# A nanobody against collagen X: recognizing a mixed aromatic and acidic surface

A surface that sets aromatic rings beside acidic loops poses two chemical problems. The rings favor close nonpolar contact, while the carboxylates need water or polar partners. The alpha 1 chain of type X collagen presented such a site to a nanobody.

Target sequence: MVLMGNLAQLVPQVLLDLLVPGVYYFSYSIHVNGAHALVALYKNDHPVMFTYDEYNKGFVDQMSGSAVLLLDEHDTVYVQIPDDEANGVFAAENVHCSFSGFLIAST

Starting nanobody: QVQLQESGGGLVQPGGSLRLSCAASGSTSRIVLMGWYRQPPGKQREWVATILRSGKIWYADSVKGRFAISRDNAKNTVYLQMNDLKPEDTAVYYCNALAGSEYSWGQGTQVTVSS

This is the structural model for those sequences.
Amino acid sequence: MVLMGNLAQLVPQVLLDLLVPGVYYFSYSIHVNGAHALVALYKNDHPVMFTYDEYNKGFVDQMSGSAVLLLDEHDTVYVQIPDDEANGVFAAENVHCSFSGFLIAST
Amino acid sequence: QVQLQESGGGLVQPGGSLRLSCAASGSTSRIVLMGWYRQPPGKQREWVATILRSGKIWYADSVKGRFAISRDNAKNTVYLQMNDLKPEDTAVYYCNALAGSEYSWGQGTQVTVSS
Repeated sequence: MVLMGNLAQLVPQVLLDLLVPGVYYFSYSIHVNGAHALVALYKNDHPVMFTYDEYNKGFVDQMSGSAVLLLDEHDTVYVQIPDDEANGVFAAENVHCSFSGFLIAST
Repeated sequence: QVQLQESGGGLVQPGGSLRLSCAASGSTSRIVLMGWYRQPPGKQREWVATILRSGKIWYADSVKGRFAISRDNAKNTVYLQMNDLKPEDTAVYYCNALAGSEYSWGQGTQVTVSS
């Protein structure tokens, strides 16, 4: 399982440095507690999608995001919190976050 | 809900400059980011720039060094300064904002770069 870069301090996950060029699907699921959460999916150094959830005291929320991306051989894809003010990503032993991806079609 | 109104578009010669404005109203305290997109004639809408409430900024490669996004929090307004304009910058420019897990979009302003 890939931890978000903020949960354990830096779990940057570069999934695809050894890629077949092609069209890929990515999905992440995270929980939100303690603060608002802004999460972005990056291709290289550019965010391609943001998701945001407002923290409500007394609730643990879940949010997810997905994208279809065209990647070349050396492209990197990762999920990261772009803004420390909205860093309410939450995980615990029985409350998980995930980041997954797979190749749809090679080019 | 957030309402967005773009302004500042127009006709300009290559090499010229324009400044677009996007004024936000409504639930503006909930805005976490704003951005600019554009739709060239006959093409899909494409991302131009994003600014977070924190002030972090990203630009599309095609506009880096020529365009600058900025924000005036007192006016709840985001700007796009466009310099060294080229014919390929011709598009309808849209502003958006992410607030309370929802995106809102403006209606767009036309920018035409033509000799």

Residues are numbered sequentially along each chain, without an antibody numbering scheme, and every change was made in the nanobody. All structures and outcomes were computed, with each design judged at its predicted interface, and none was measured.

## The surface around target Phe50

The first design changed leucine 33 to valine, threonine 50 to glutamine, leucine 52 to isoleucine and glycine 100 to lysine, a set that was expected to help. Val33, Gln50 and Ile52 all lay against target Phe50, as their predecessors had, and Val33 also reached target Leu38. Lys100 only grazed the target. Polar links from nanobody Arg30, Lys56 and Asp61 disappeared, so better nonpolar fit may have outweighed them. No single change could be credited, and all four entered the running best.

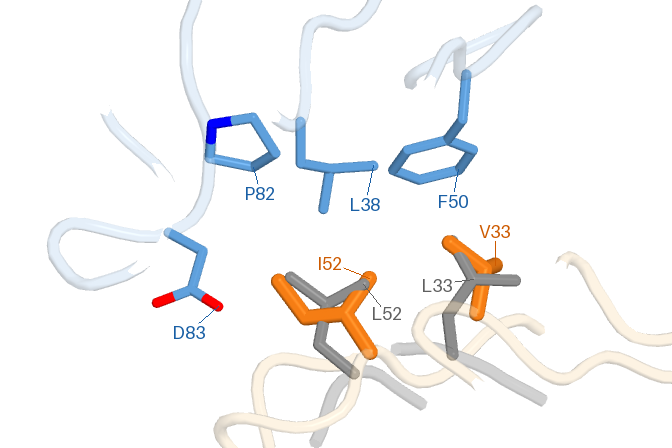
Leucine 52 to isoleucine and leucine 33 to valine near target Leu38, Phe50 and Pro82, with old side chains gray, new ones orange and target residues blue. Dashes in these pictures mark polar contacts in a single prediction; the text counts only contacts that most of the models share.

Changing valine 33 to leucine, glutamine 50 to threonine and glutamate 102 to alanine was expected to hurt. The lost polar links returned, but position 33 left target Leu38, and nanobody Ser101 lost its hydrogen bond to the backbone of target Tyr52. Position 102 had no stable partner either way. Recovering those links was evidently not enough.

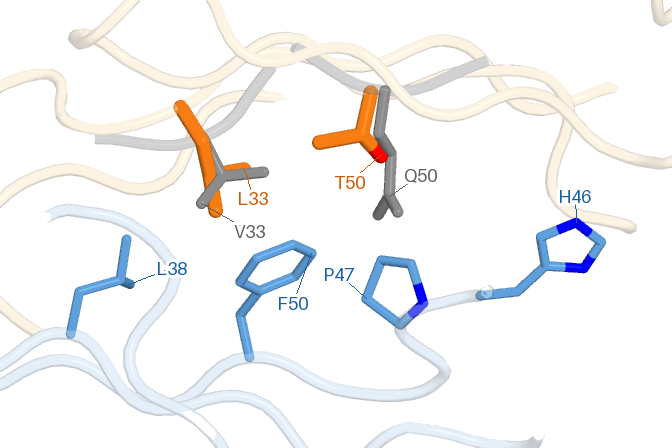
Valine 33 to leucine and glutamine 50 to threonine, with target Leu38, Pro47 and Phe50.

## Target Tyr52, Leu38 and Pro82

Valine 32 to phenylalanine, lysine 56 to glutamine and leucine 98 to isoleucine were together expected to hurt greatly. Val32 and Leu98 had both rested on target Tyr52, while Lys56 had brushed target Pro82. The variant could not be placed reliably, leaving its contacts unknown.

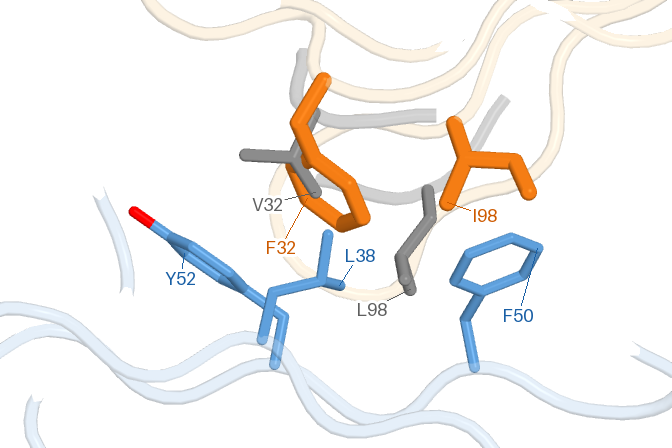
Valine 32 to phenylalanine and leucine 98 to isoleucine, with target Leu38, Phe50 and Tyr52.

On its own, valine 32 to phenylalanine was also expected to hurt severely. The ring still touched target Tyr52, so no lost contact explained the result. The larger side chain may have been hard to accommodate in this part of CDR1, the first binding loop.

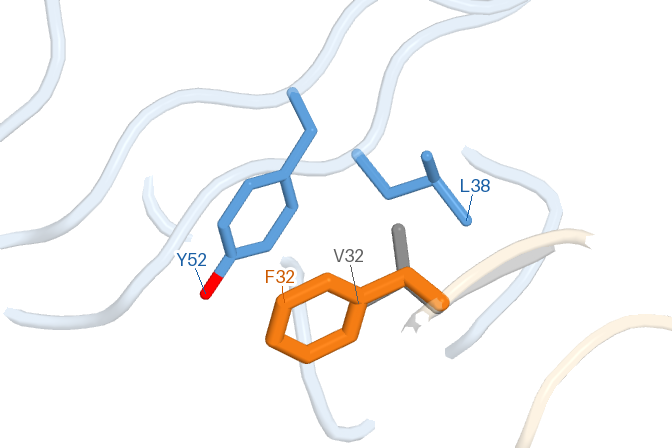
Valine 32 to phenylalanine beside target Leu38 and Tyr52.

In CDR2, isoleucine 52 to tyrosine was expected to hurt badly. Isoleucine had sat among target Leu38, Phe50 and Pro82, and with tyrosine no dependable binding arrangement emerged. A rigid ring plausibly fitted this nonpolar niche less well than a branched aliphatic group.

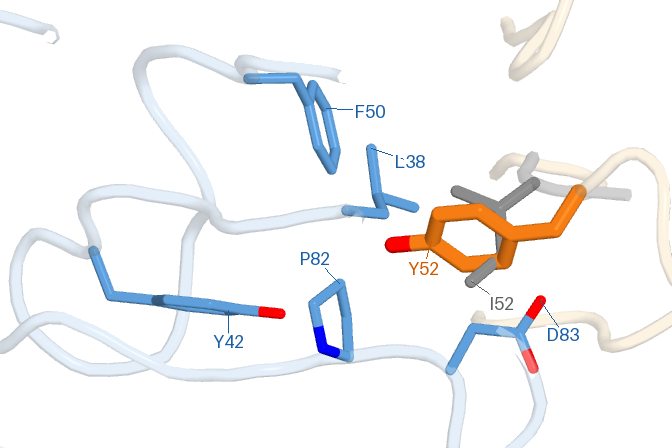
Isoleucine 52 to tyrosine among target Leu38, Phe50 and Pro82.

A design combining isoleucine 52 to phenylalanine, serine 54 to phenylalanine and tyrosine 103 to histidine was expected to hurt heavily. Its placement was again uncertain. Ser54 and Tyr103 had only skimmed target Asp83 and Phe50, respectively, which made the ring at 52 a suspect, though an unproven one.

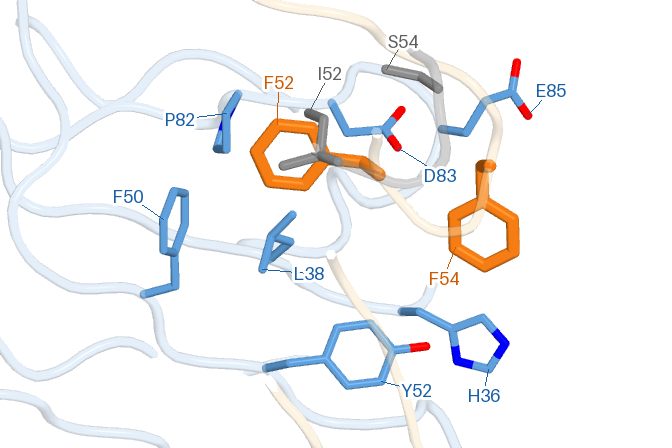
Isoleucine 52 and serine 54 each changed to phenylalanine, with target Leu38, Phe50, Pro82 and Asp83.

Valine 32 to alanine was expected to help. A methyl group sufficed to keep contact with target Tyr52, and nanobody Trp58 gained contact with target Tyr42. Given the phenylalanine result, less bulk here probably let the surfaces settle together. Ala32 joined the running best.

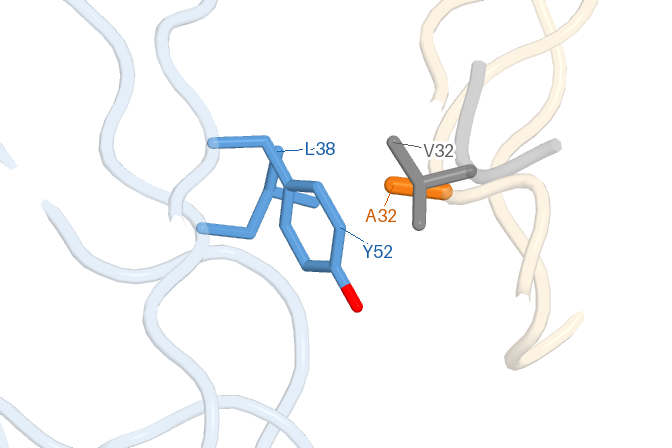
Valine 32 to alanine beside target Leu38 and Tyr52.

## The patch around target Pro47 and the strand through Tyr52

Lysine 56 to arginine, tryptophan 58 to aspartate and serine 101 to methionine were jointly expected to hurt. Arg56 made new hydrogen bonds to target Tyr42 and Gln80, and Met101 bonded to target Tyr52 backbone to backbone. However, tryptophan had covered target Tyr42, Pro47, Phe50 and Pro82, whereas aspartate touched only Pro47. Losing that broad cover probably outweighed the polar gains.

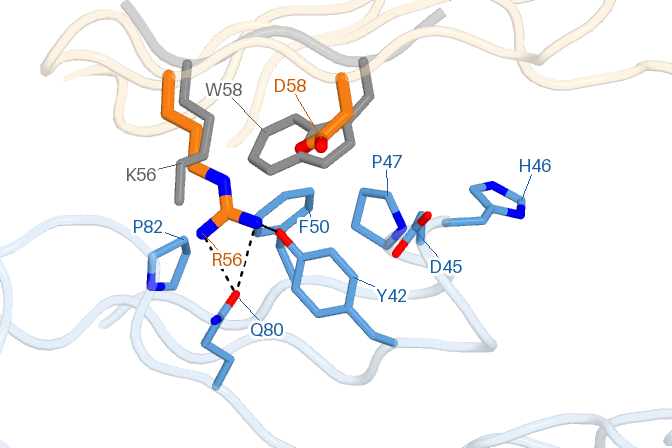
Tryptophan 58 to aspartate and lysine 56 to arginine, with target Tyr42, Pro47, Phe50, Gln80 and Pro82.

The next design changed serine 29 to arginine, alanine 32 to leucine, tryptophan 58 to valine and serine 101 to tryptophan, and was expected to hurt greatly. Arg29 found no lasting partner. Leu32 reached target Leu38, Trp101 lay against target Tyr52 and Glu54, and salt bridges formed elsewhere. Yet nanobody Val33 and Ile52 lost target Leu38, and Val58 retained only target Pro47. Added bulk at 32 and reduced cover at 58 were both plausible causes.

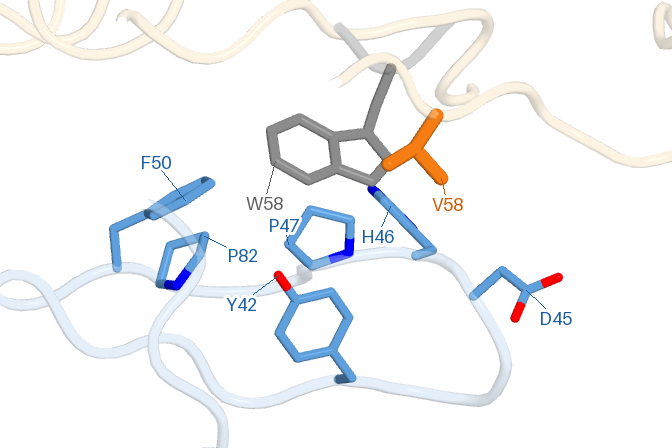
Tryptophan 58 to valine, with target Tyr42, Pro47, Phe50 and Pro82.

Serine 54 to isoleucine, leucine 98 to phenylalanine and tyrosine 103 to phenylalanine were expected to hurt by a wide margin. Phe98, in CDR3, kept leucine's contacts with target Phe50, Thr51 and Tyr52, while Phe103 drifted out of touch. Ile54 pressed a hydrocarbon against target Asp83, possibly hindering its hydration, but the contacts gave no clear explanation.

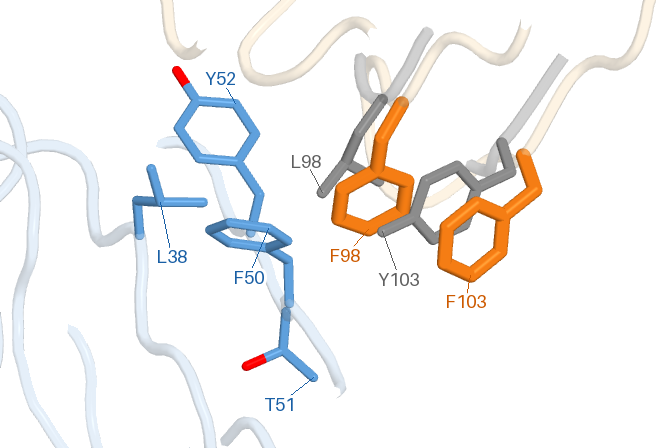
Leucine 98 and tyrosine 103 each changed to phenylalanine, with target Phe50, Thr51 and Tyr52.

Leucine 98 to glutamine alone was expected to make little difference. Firm packing along the target strand faded to light contact with Phe50 and Tyr52. Nanobody Ser101 lost its hydrogen bond, while the backbone of Arg30 gained one to target Glu54. Leucine therefore seemed dispensable, though the running best kept it.

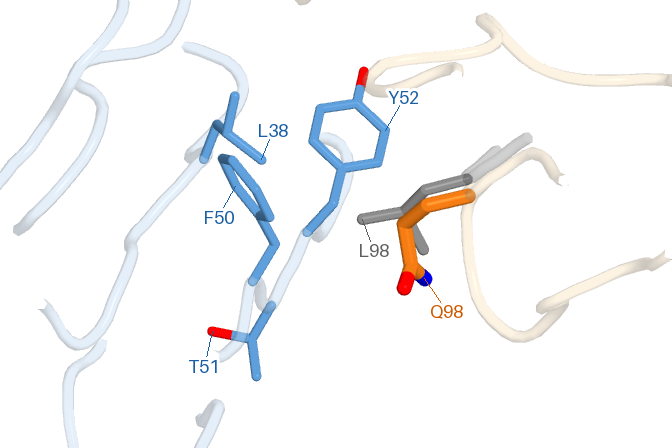
Leucine 98 to glutamine beside target Phe50, Thr51 and Tyr52.

Arginine 30 to histidine, serine 54 to tyrosine and tryptophan 58 to leucine were expected to hurt severely. No trustworthy complex was predicted. The changes replaced Arg30 against target His36, put a ring near target Asp83 and removed the broad indole at 58, and their effects could not be separated.

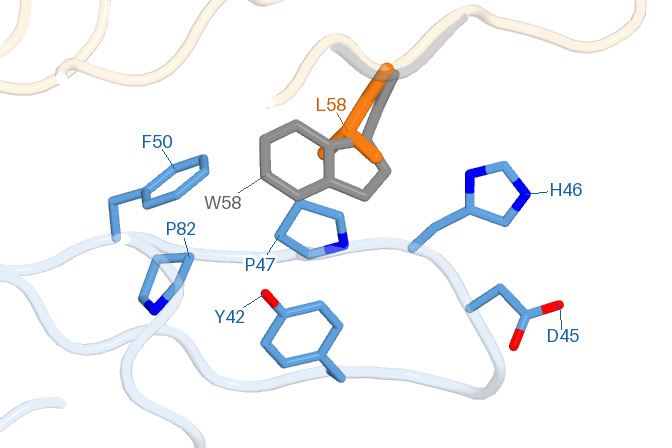
Tryptophan 58 to leucine, laid onto the earlier design's pose, with target Tyr42, Pro47, Phe50 and Pro82.

Tyrosine 59 to lysine was expected to be neutral and was not adopted. Tyrosine had scarcely reached target His46, and lysine made no stable contact, as suited a peripheral position.

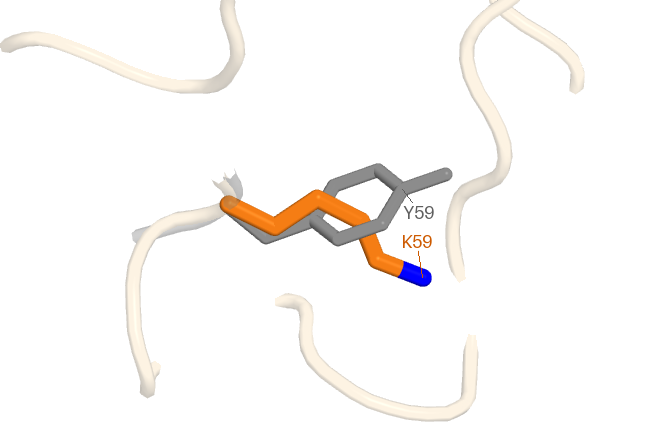
Tyrosine 59 to lysine, with no target residue close enough to be drawn.

Tryptophan 58 to tyrosine was expected neither to help nor to hurt. Tyrosine gave up target Pro82 but still covered Tyr42, Pro47 and Phe50, and it hydrogen-bonded to Tyr42. Another aromatic ring could apparently do the same work. The running best retained tryptophan.

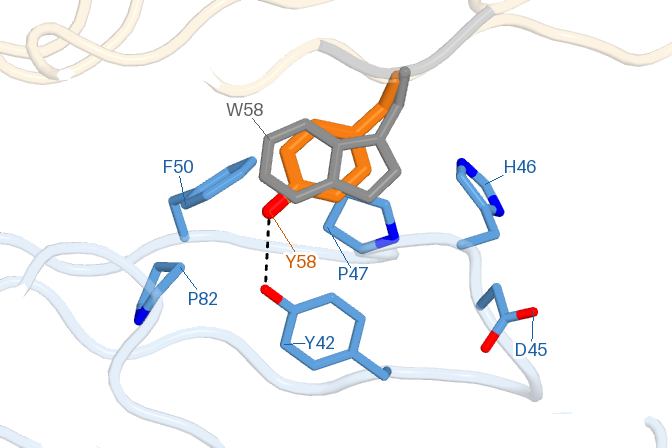
Tryptophan 58 to tyrosine, with target Tyr42, Pro47, Phe50 and Pro82.

## The target backbone and side chains at Phe50 and Pro82

Serine 54 to asparagine, isoleucine 57 to alanine and leucine 98 to glutamine were together expected to help. Asn54 lay against target Asp83 and hydrogen-bonded to the backbone of Pro82, while Gln98 both touched target Phe50 and bonded to its backbone. Position 57 remained out of contact. Nanobody Lys100 gained a salt bridge to target Asp53, and the Arg30 backbone bonded to target Glu54, although Ser101 lost its bond. Since Gln98 alone had been neutral, the gain probably involved the other changes. All three were carried forward.

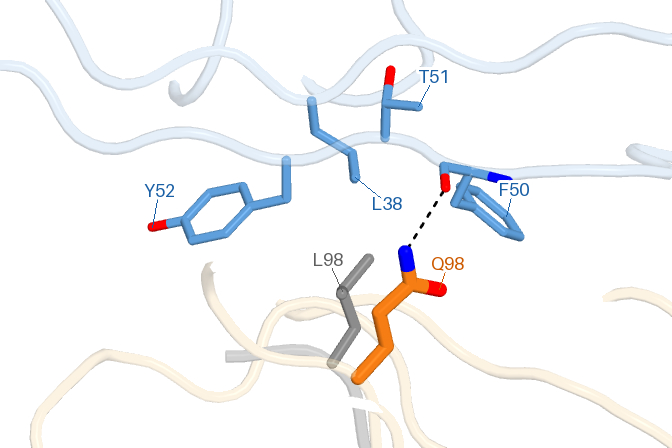
Leucine 98 to glutamine, with target Leu38, Phe50, Thr51 and Tyr52.

Isoleucine 52 to lysine was expected to hurt greatly. The prediction no longer settled on a credible complex. Burying a charge among target Leu38, Phe50 and Pro82 would be costly, and lysine, like the rings tried here, lacked isoleucine's compact shape.

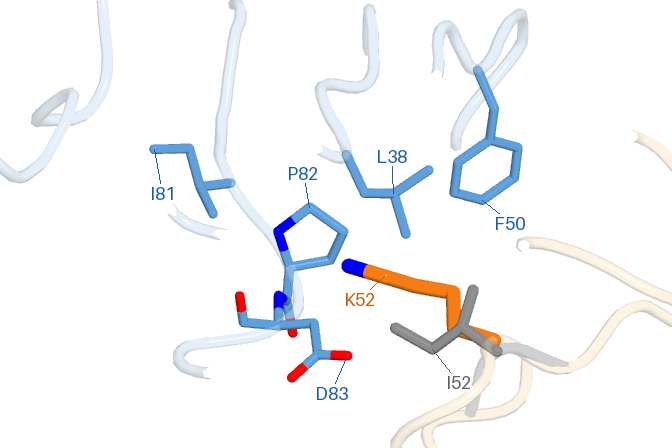
Isoleucine 52 to lysine, laid onto the earlier design's pose, with target Leu38, Phe50 and Pro82.

Asparagine 54 to glycine was expected to hurt. The hydrogen bond to the backbone of target Pro82 vanished, and only faint contact with Asp83 remained, though nanobody Ile52 now reached that aspartate. This single change supported a real role for the asparagine side chain in the model.

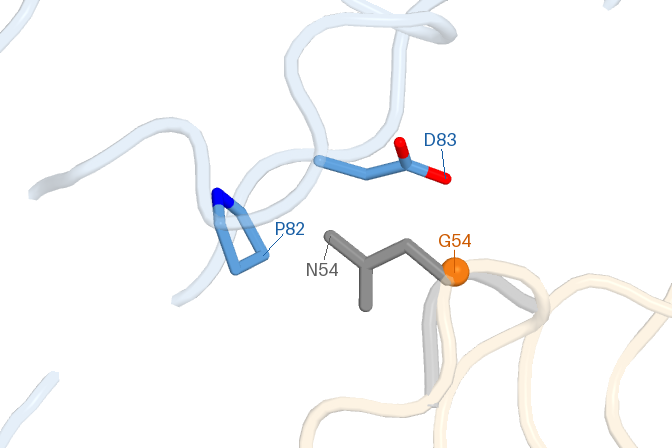
Asparagine 54 to glycine beside target Pro82 and Asp83.

Valine 33 to leucine was expected to hurt a great deal. Leucine touched both target Leu38 and Phe50, where valine in the running best touched only Phe50. However, the hydrogen bonds from nanobody Arg30 to target Glu54 and from Gln98 to the Phe50 backbone were lost. The longer side chain may have pushed neighboring contacts out of alignment.

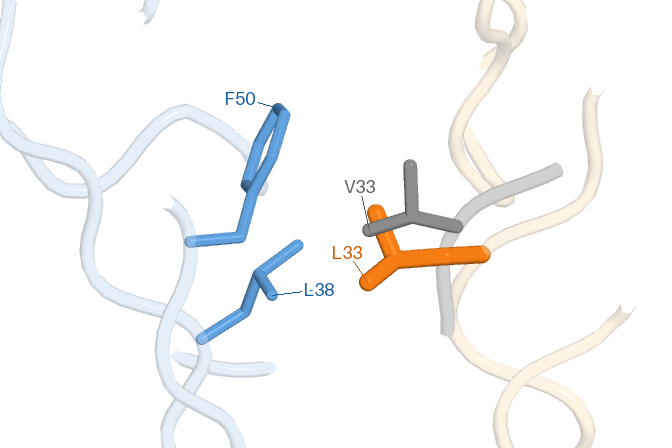
Valine 33 to leucine beside target Leu38 and Phe50.

## What the site asks of a binder

The best design overall was the one that introduced Asn54, Ala57 and Gln98, keeping the earlier Ala32, Val33, Gln50, Ile52 and Lys100. Its interface was confidently modelled and predicted to be far better than that of the starting nanobody.

Final nanobody: QVQLQESGGGLVQPGGSLRLSCAASGSTSRIAVMGWYRQPPGKQREWVAQIIRNGKAWYADSVKGRFAISRDNAKNTVYLQMNDLKPEDTAVYYCNAQAKSEYSWGQGTQVTVSS

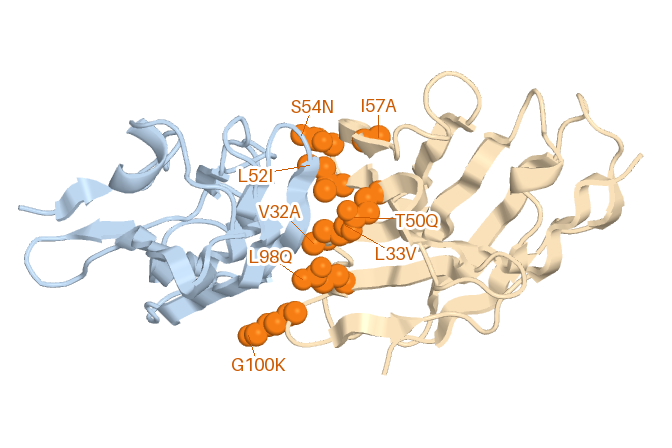
The whole final complex, with the target pale blue, the nanobody pale orange and side chains that differ from the start as orange spheres.

The predictions favored a closely fitted core around target Phe50, contacted by nanobody Val33, Gln50, Ile52, Trp58 and Gln98. They preferred alanine at 32 against target Tyr52, valine at 33, and a branched aliphatic residue at 52 among target Leu38, Phe50 and Pro82. Position 58 did best with tryptophan or tyrosine spread over target Tyr42, Pro47 and Phe50.

Around that core, they favored asparagine at 54 bonding to the target backbone. Gln98 and Lys100 supplied further polar links, though neither was shown to help alone.

They disfavored extra bulk at 32 or 33 and a ring or charge at 52. Designs with large hydrophobic or aromatic residues at 54, or nonaromatic ones at 58, also fared poorly, always alongside other changes. Added contacts were not expected to compensate for a poorly fitting core.